Designing a minibinder against CheD

The surface our binder covers is made mostly of loops, with a few helical residues alongside, and it mixes glycines, hydrophobic side chains and charges. It belongs to CheD, a probable chemoreceptor glutamine deamidase from Methanonatronarchaeia.

Target sequence: MKIYSDRDDIGKDKEEINVGIGEYHISKNGKTLKTNGLGSCVGIAIYDTEKNNAGLLHAMLPSFEDSKDENTGKYVDTGIEELVGKLKEEGSEHRNLEAKVVGGSNMFDFSGENGTIGERNIKAAREKLQELNIPLIKEDTGGDYGRSIKLNPGSWDIEIKSVKKGVREI

Starting binder, 63 residues: MSRRERRRRGRREIPKAIDNLSNPEEIERAIREHERIAERYPDDGEIQEIAKGLIWSLEQQLQ

Here is the predicted structure of the unmutated complex.
Amino acid sequence: MKIYSDRDDIGKDKEEINVGIGEYHISKNGKTLKTNGLGSCVGIAIYDTEKNNAGLLHAMLPSFEDSKDENTGKYVDTGIEELVGKLKEEGSEHRNLEAKVVGGSNMFDFSGENGTIGERNIKAAREKLQELNIPLIKEDTGGDYGRSIKLNPGSWDIEIKSVKKGVREI
Amino acid sequence: MSRRERRRRGRREIPKAIDNLSNPEEIERAIREHERIAERYPDDGEIQEIAKGLIWSLEQQLQ
């Protein structure tokens, strides 16, 4: 008689959840949340330190301007609102939420009258978190280089990888 | 089409070009779509900035 688990040889995934561009995802089971390719986009981590729930948003534009766009995770303002709402739906308490923000760089030397898209994304994140009374604990934003990040539930450290700055944590 | 209307059209095209990114083929299609958007709006600095940034970000998703 053979007794096997279907999981014996599944490659031992790193227990990571990948967050794509314009997406947000929640971790309730201690899985790491990660996202690649933060240039002008921002990665926004929001977590409940008491309930051990975390979320990560990869947003590309500062505000929702087209009421017909169904993917609100593309935008910093609506993406944050929905991520907070989802965390609360999953049992988080608003008063326990903290945030960290990473990205918003200007990699291609653009300039414009209203600032770069990266700068506008950073500003939108700060303003929305302040509006929702969610403390922004750390940020690693701006510059001229790309970043990839992993958010570690439990410690709430964000590991940041970049070619220019190597590996760091915030 | 007025200059203002052209800018608004370009801004609507960019968010649509990242929809349905469930596999590498869709990501590669999104890259090509952003390249086409950049070609259609050569004199719009904001559209150029967003499109080039998103192409780079999409390329990172393929790694």

Every structure and change in binding here is computed, not measured. The binder meets the target through its first and third helices and the loop after the first. Each round mutates the best binder so far, called the reference, and is compared with it.

Problem. Is E49D, in the third helix, deleterious to binding?

Solution. No, it is predicted to be advantageous. Glu49 lies against target Phe110, Thr116 and Ile117 and hydrogen-bonds to the Ile117 backbone. The shorter aspartate keeps all this and adds target Ser111. The binder shifts, trading some packing elsewhere for a backbone hydrogen bond from its Glu46 to Ser111. A shorter acid probably lets the helix sit closer to this loop. E49D joins the reference.

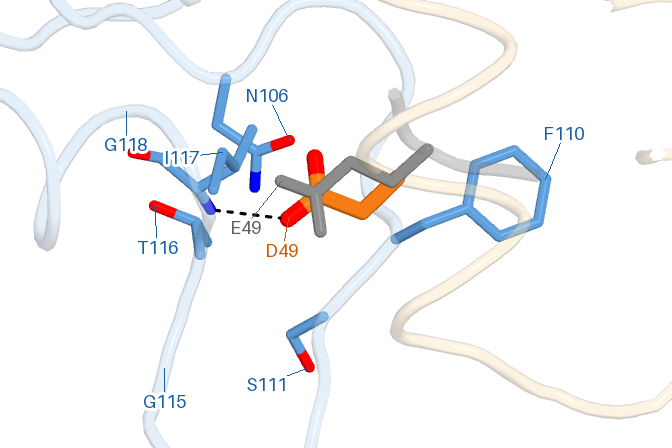
E49D beside target Phe110, Ser111, Thr116 and Ile117, with the old side chain gray, the new one orange and the target blue. Each close-up shows one of several predicted models, with close polar atoms joined by dashes; the description keeps to bonds found in a majority of the models.

Problem. How does the E46A, L54F variant compare with the reference?

Solution. Its predicted affinity falls far short, and it finds no reliable placement. In the reference's third helix, Glu46 forms a salt bridge with target Arg120, and Leu54 rests on target Met60. Alanine removes the charge and phenylalanine adds bulk; either could be responsible.

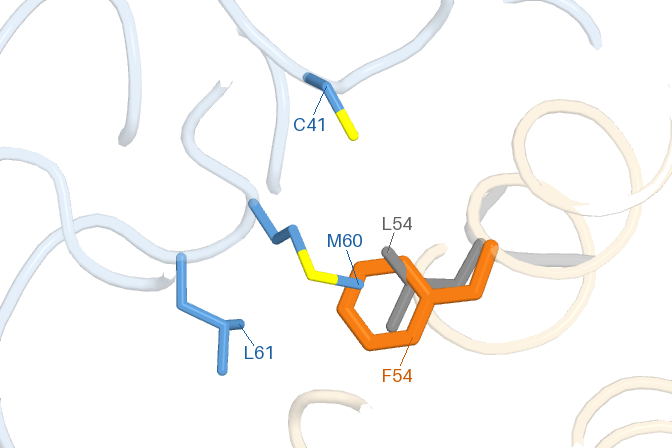
L54F near target Cys41, Met60 and Leu61.

Problem. Would L54M alone bind better or worse?

Solution. Worse, by prediction. Methionine still touches target Met60, and binder Ile50 regains contact with target Leu61, so the contacts do not explain the loss. Perhaps compact, branched leucine fits best.

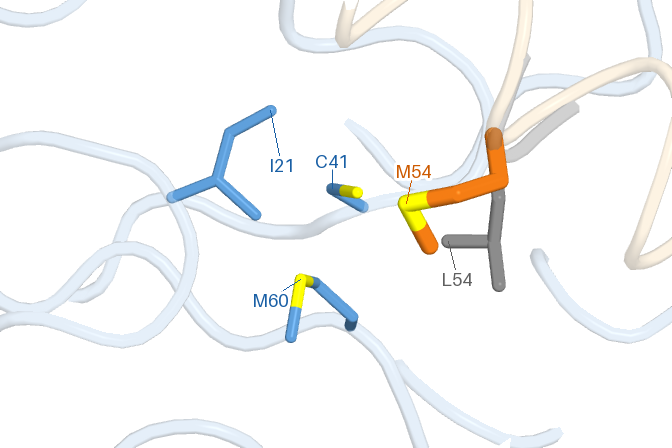
L54M near target Ile21, Cys41 and Met60.

Problem. Does I18V with D19E raise, lower or preserve binding?

Solution. The pair lowers predicted binding sharply, leaving the binder's position uncertain. Ile18, in the first helix, ordinarily packs against target Met60 and Lys74, while Asp19, in the following loop, pairs with the Lys74 charge. Shortening one and lengthening the other may spoil that fit.

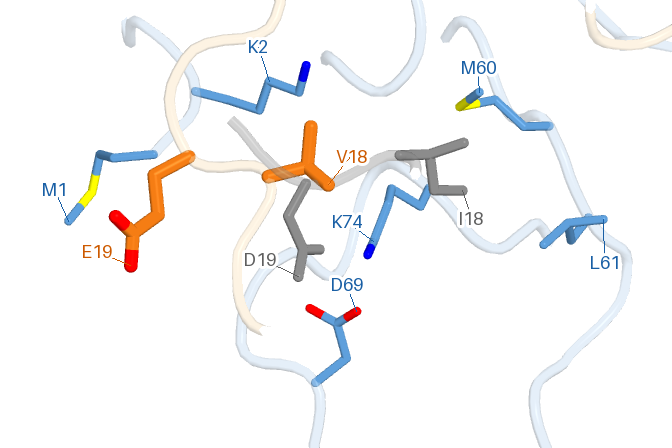
I18V and D19E, laid onto the earlier pose, near target Met60, Asp69 and Lys74.

Problem. Is I18S with S57D deleterious?

Solution. Yes, severely so in the prediction, which yields no trustworthy complex. Serine gives up Ile18's hydrophobic bulk. In the third helix, aspartate replaces a hydroxyl that hydrogen-bonds to the backbone of target Gly37. We cannot apportion the blame.

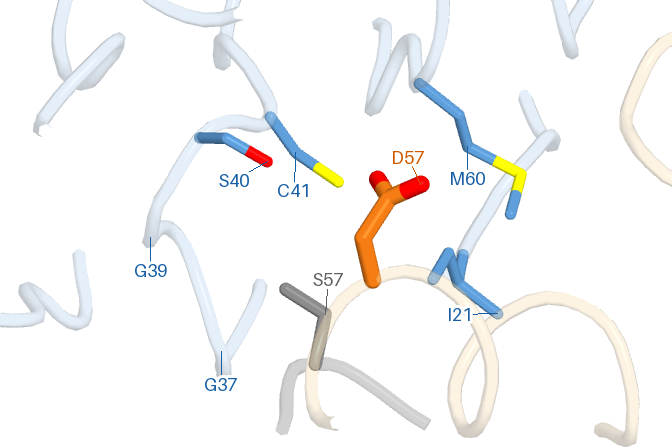
S57D, laid onto the earlier pose, near target Ile21, Gly37 and Gly39.

Problem. How does W56M measure up to the reference?

Solution. It falls far short in the model, with no dependable docking. From the third helix, Trp56 spreads across target Gly37, Leu38, Gly39, Met107, Phe108 and Gly146. Glycines leave backbone exposed for a flat ring to lie on, and a thin methionine presumably cannot cover it.

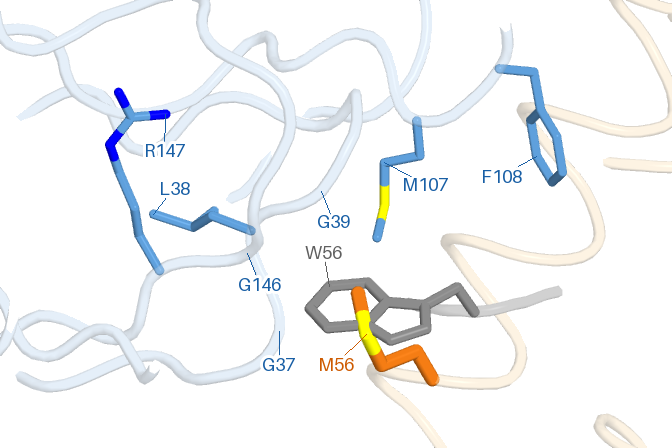
W56M near target Gly37, Leu38, Gly39, Met107 and Phe108.

Problem. Would D19H with G53T bind better or worse?

Solution. Much worse, the prediction says. His19 hydrogen-bonds to target Glu23, and the Lys74 salt bridge is gone. In the third helix, Gly53 only grazes target Ser40 and Phe108, whereas threonine meets target Gly39. The binder shifts and its Ile18 leaves target Met60 and Lys74, a plausible cost that we cannot assign to either mutation.

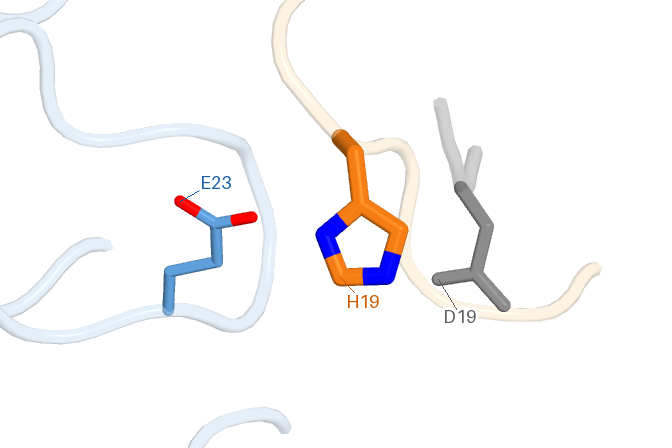
D19H beside target Glu23, with the old binder laid onto the new pose.

Problem. What does D19N do to binding?

Solution. It roughly preserves predicted binding. The salt bridge to target Lys74 becomes a hydrogen bond, but the binder no longer holds a negative charge near target Asp69. The lost attraction and lost repulsion may cancel. The reference keeps Asp19.

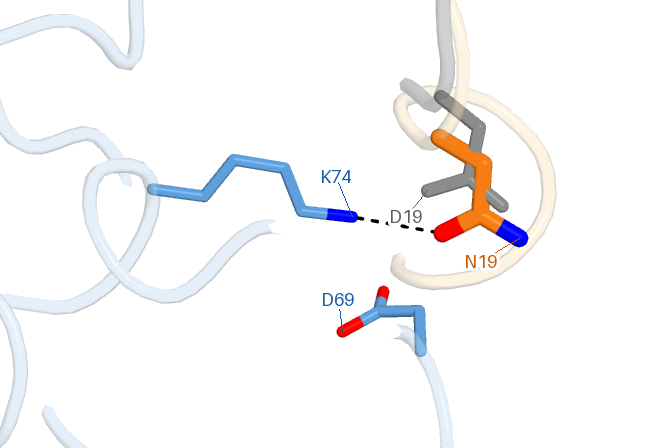
D19N between target Asp69 and Lys74.

Problem. Is D49N deleterious?

Solution. Yes, it is predicted to be. Asparagine keeps the hydrogen bond to the target's Ile117 backbone and adds one to Asn106, but stops packing against Ser111 and Ile117. The two side chains are similar in size, so the charge probably matters: a carboxylate accepts backbone hydrogen bonds more strongly than an amide.

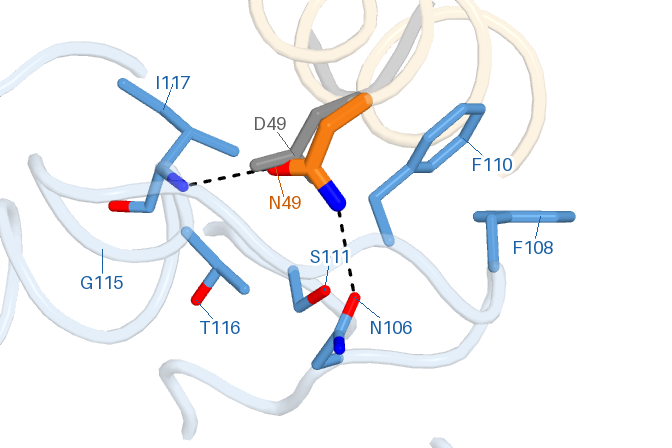
D49N among target Asn106, Phe110, Ser111 and Ile117.

Problem. How does P15A, in the first helix, compare with the reference?

Solution. It outperforms the reference in predicted affinity. Both residues hydrogen-bond to target Lys74 through their backbone. Binder Ile50 picks up target Leu61, while binder Glu46 loses its bond to target Ser111. That exchange explains little; more likely, removing proline relaxes the helix. P15A is carried forward.

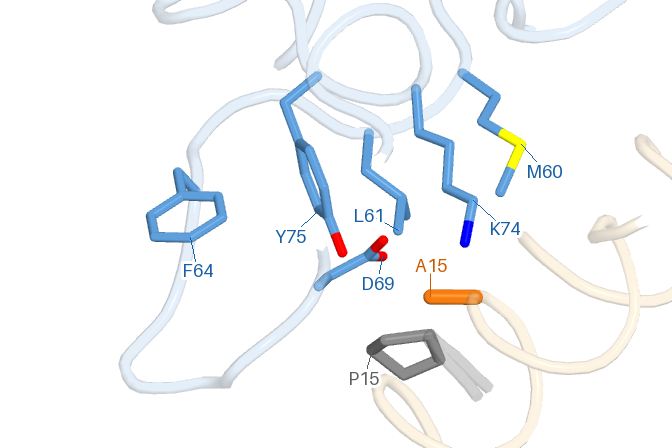
P15A near target Asp69, Lys74 and Tyr75.

Problem. Would W56H bind better or worse?

Solution. Far worse, as modelled. Histidine retains target Gly39 and Met107 and hydrogen-bonds to Ser105, but abandons the rest of tryptophan's footprint. The binder moves, parting its Asp49 from target Ile117 and its Gln48 from target Phe110. A small aromatic ring seems insufficient.

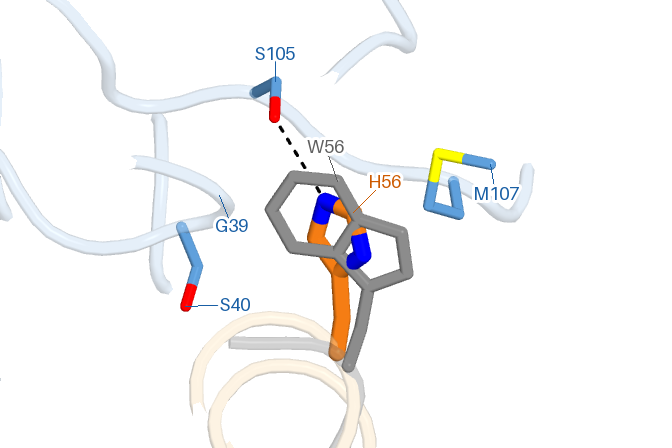
W56H near target Gly39, Ser105 and Met107, with the old binder laid onto the new pose.

Problem. Does A15S raise, lower or preserve binding?

Solution. Predicted binding is about preserved. Serine keeps the backbone bond to target Lys74 and adds hydrogen bonds to target Asp69, Lys74 and Tyr75. These may merely replace bonds to water. Ala15 stays.

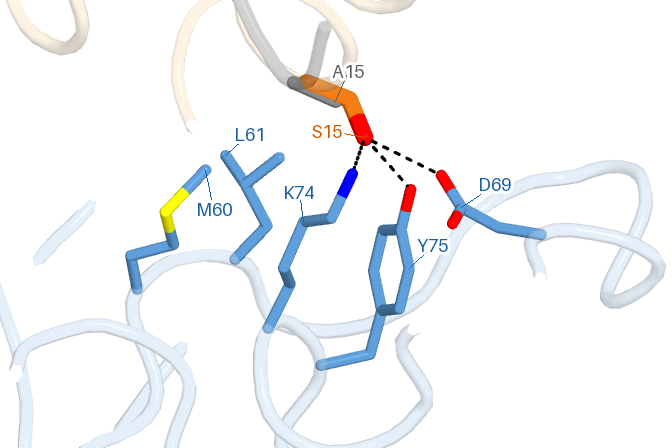
A15S beside target Asp69, Lys74 and Tyr75.

Problem. Is L58V, in the third helix, deleterious?

Solution. Yes, the predicted loss is large. Valine still touches target Ile21, as leucine does, and binder Leu21 now reaches it too. The contacts leave this unexplained, though valine is shorter and a poorer helix former.

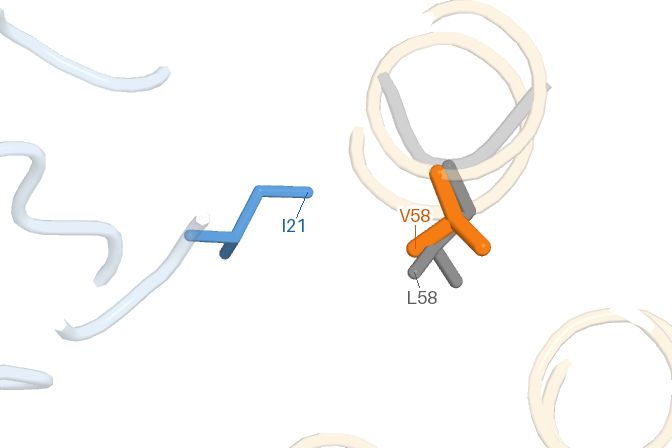
L58V beside target Ile21.

Problem. Where does S57W stand against the reference?

Solution. Far below it in predicted affinity. Tryptophan packs against target Ile21 and Gly37 but forfeits serine's hydrogen bond to the Gly37 backbone. Binder Leu58 and Gln61 lose target Ile21, and binder Gln60 loses target Gly37. The ring appears to wedge the helix end away.

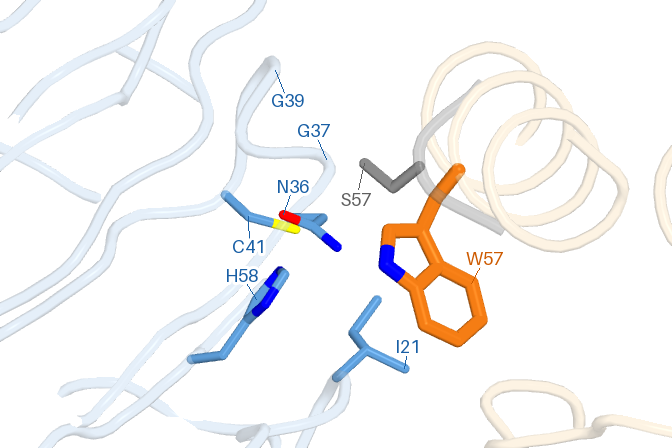
S57W near target Ile21, Asn36 and Gly37.

Problem. Would R11K with I14T, both in the first helix, bind better or worse?

Solution. Much worse is the prediction, and no convincing pose emerges. Arg11 normally forms a salt bridge with target Glu65, and Ile14 only brushes target Met60. Lysine keeps the charge but has less reach, while threonine might weaken the binder's own packing. The two effects cannot be separated.

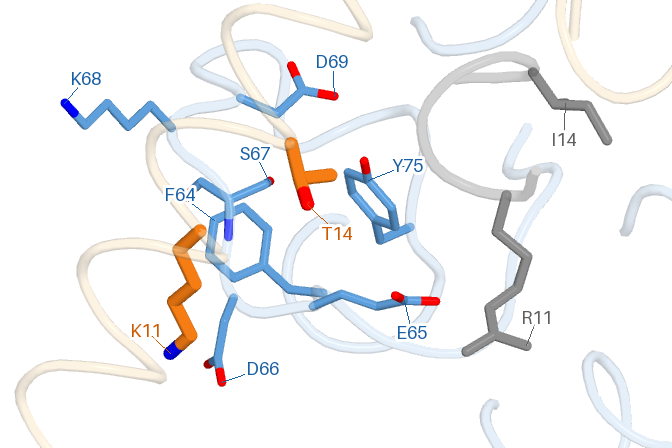
R11K and I14T, laid onto the earlier pose, near target Glu65, Asp66 and Tyr75.

Problem. What does S22G with K52Y do to binding?

Solution. The pair raises predicted binding. Loop position 22 makes no lasting target contact before or after. In the third helix, Tyr52 takes over lysine's place against target Phe108 and Phe110, and binder Asp49 regains target Ser111. A ring plausibly suits those phenylalanines, although glycine may contribute through the loop's shape. Both mutations enter the reference.

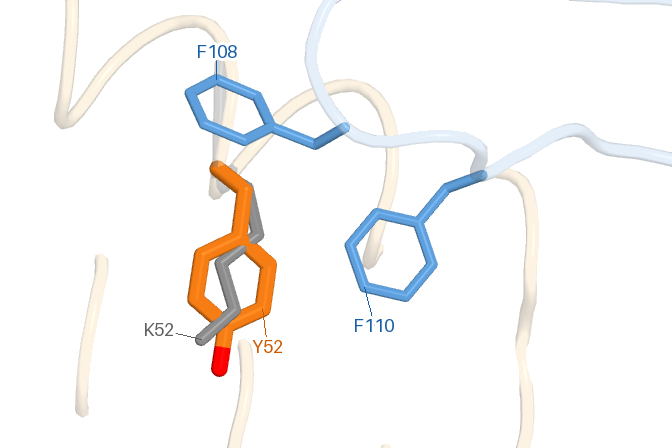
K52Y against target Phe108 and Phe110.

Problem. Is Y52H with G53H deleterious?

Solution. No, it is predicted to be about neutral. His52 stays against target Phe108 and Phe110. His53 reaches far beyond glycine, touching target Ser40, Asn106, Met107 and Phe108 and hydrogen-bonding to the Met107 backbone, while binder Asp49 loses target Ser111. There is apparently room at 53, though gains and losses may be offsetting each other. The reference is unchanged.

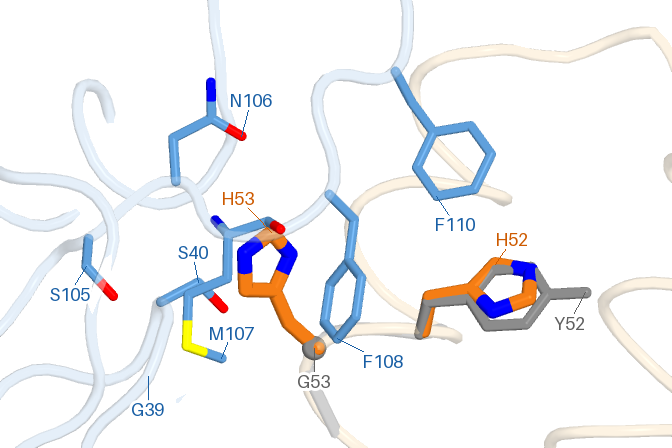
G53H and Y52H near target Ser40, Asn106, Met107, Phe108 and Phe110.

Problem. How does D49N fare against the present reference?

Solution. It falls far short in predicted affinity, a larger drop than before. Asparagine hydrogen-bonds to target Asn106 and the Phe110 backbone and still packs on Phe110, but lets go of Ser111 and Ile117, including the Ile117 backbone bond. Again the carboxylate seems to hold this loop better.

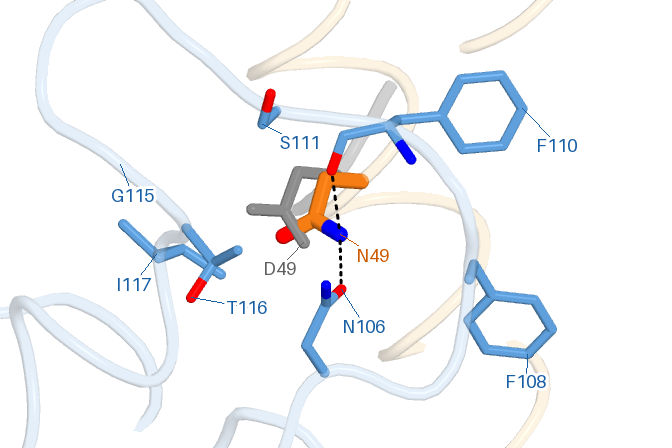
D49N near target Asn106, Phe110, Ser111 and Ile117.

The best design overall is that of round 16, carrying P15A, S22G, E49D and K52Y. It is predicted to bind far better than the start, with a confidently modelled interface.

Final sequence: MSRRERRRRGRREIAKAIDNLGNPEEIERAIREHERIAERYPDDGEIQDIAYGLIWSLEQQLQ

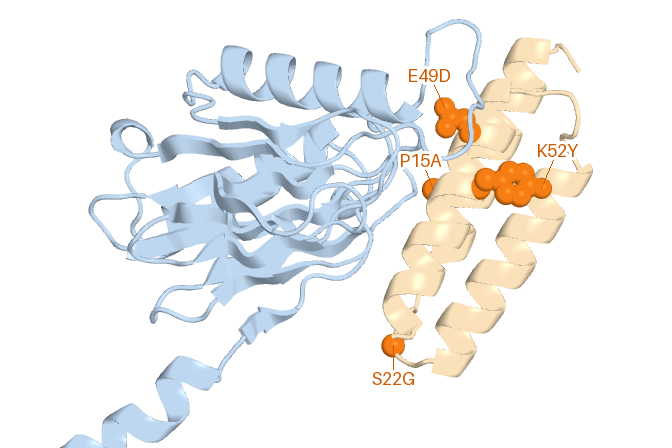
The final complex, with the target pale blue, the binder pale orange and side chains that differ from the start as orange spheres.

What does this target want? Along the binder's third helix, the predictions favor tryptophan at 56 to cover the glycine-rich surface, a short acid at 49 for the target's Ile117 backbone, and a small hydroxyl at 57 for target Gly37. They favor leucine at 54 and 58, against target Met60 and Ile21. A ring at 52 appears to suit target Phe108 and Phe110, though it is tested only alongside other mutations.

In and beside the first helix, they favor alanine or serine over proline at 15, and accept aspartate or asparagine at 19 facing target Lys74. Binder Arg11, Ile14, Ile18 and Glu46 are prudent to keep, with the caution that each is changed only in pairs.

The predictions argue against shrinking 56, making 57 bulky, neutralizing 49 and swapping those leucines even for similar residues. Nor do they reward extra hydrogen bonds as such, especially when existing packing is given up in exchange.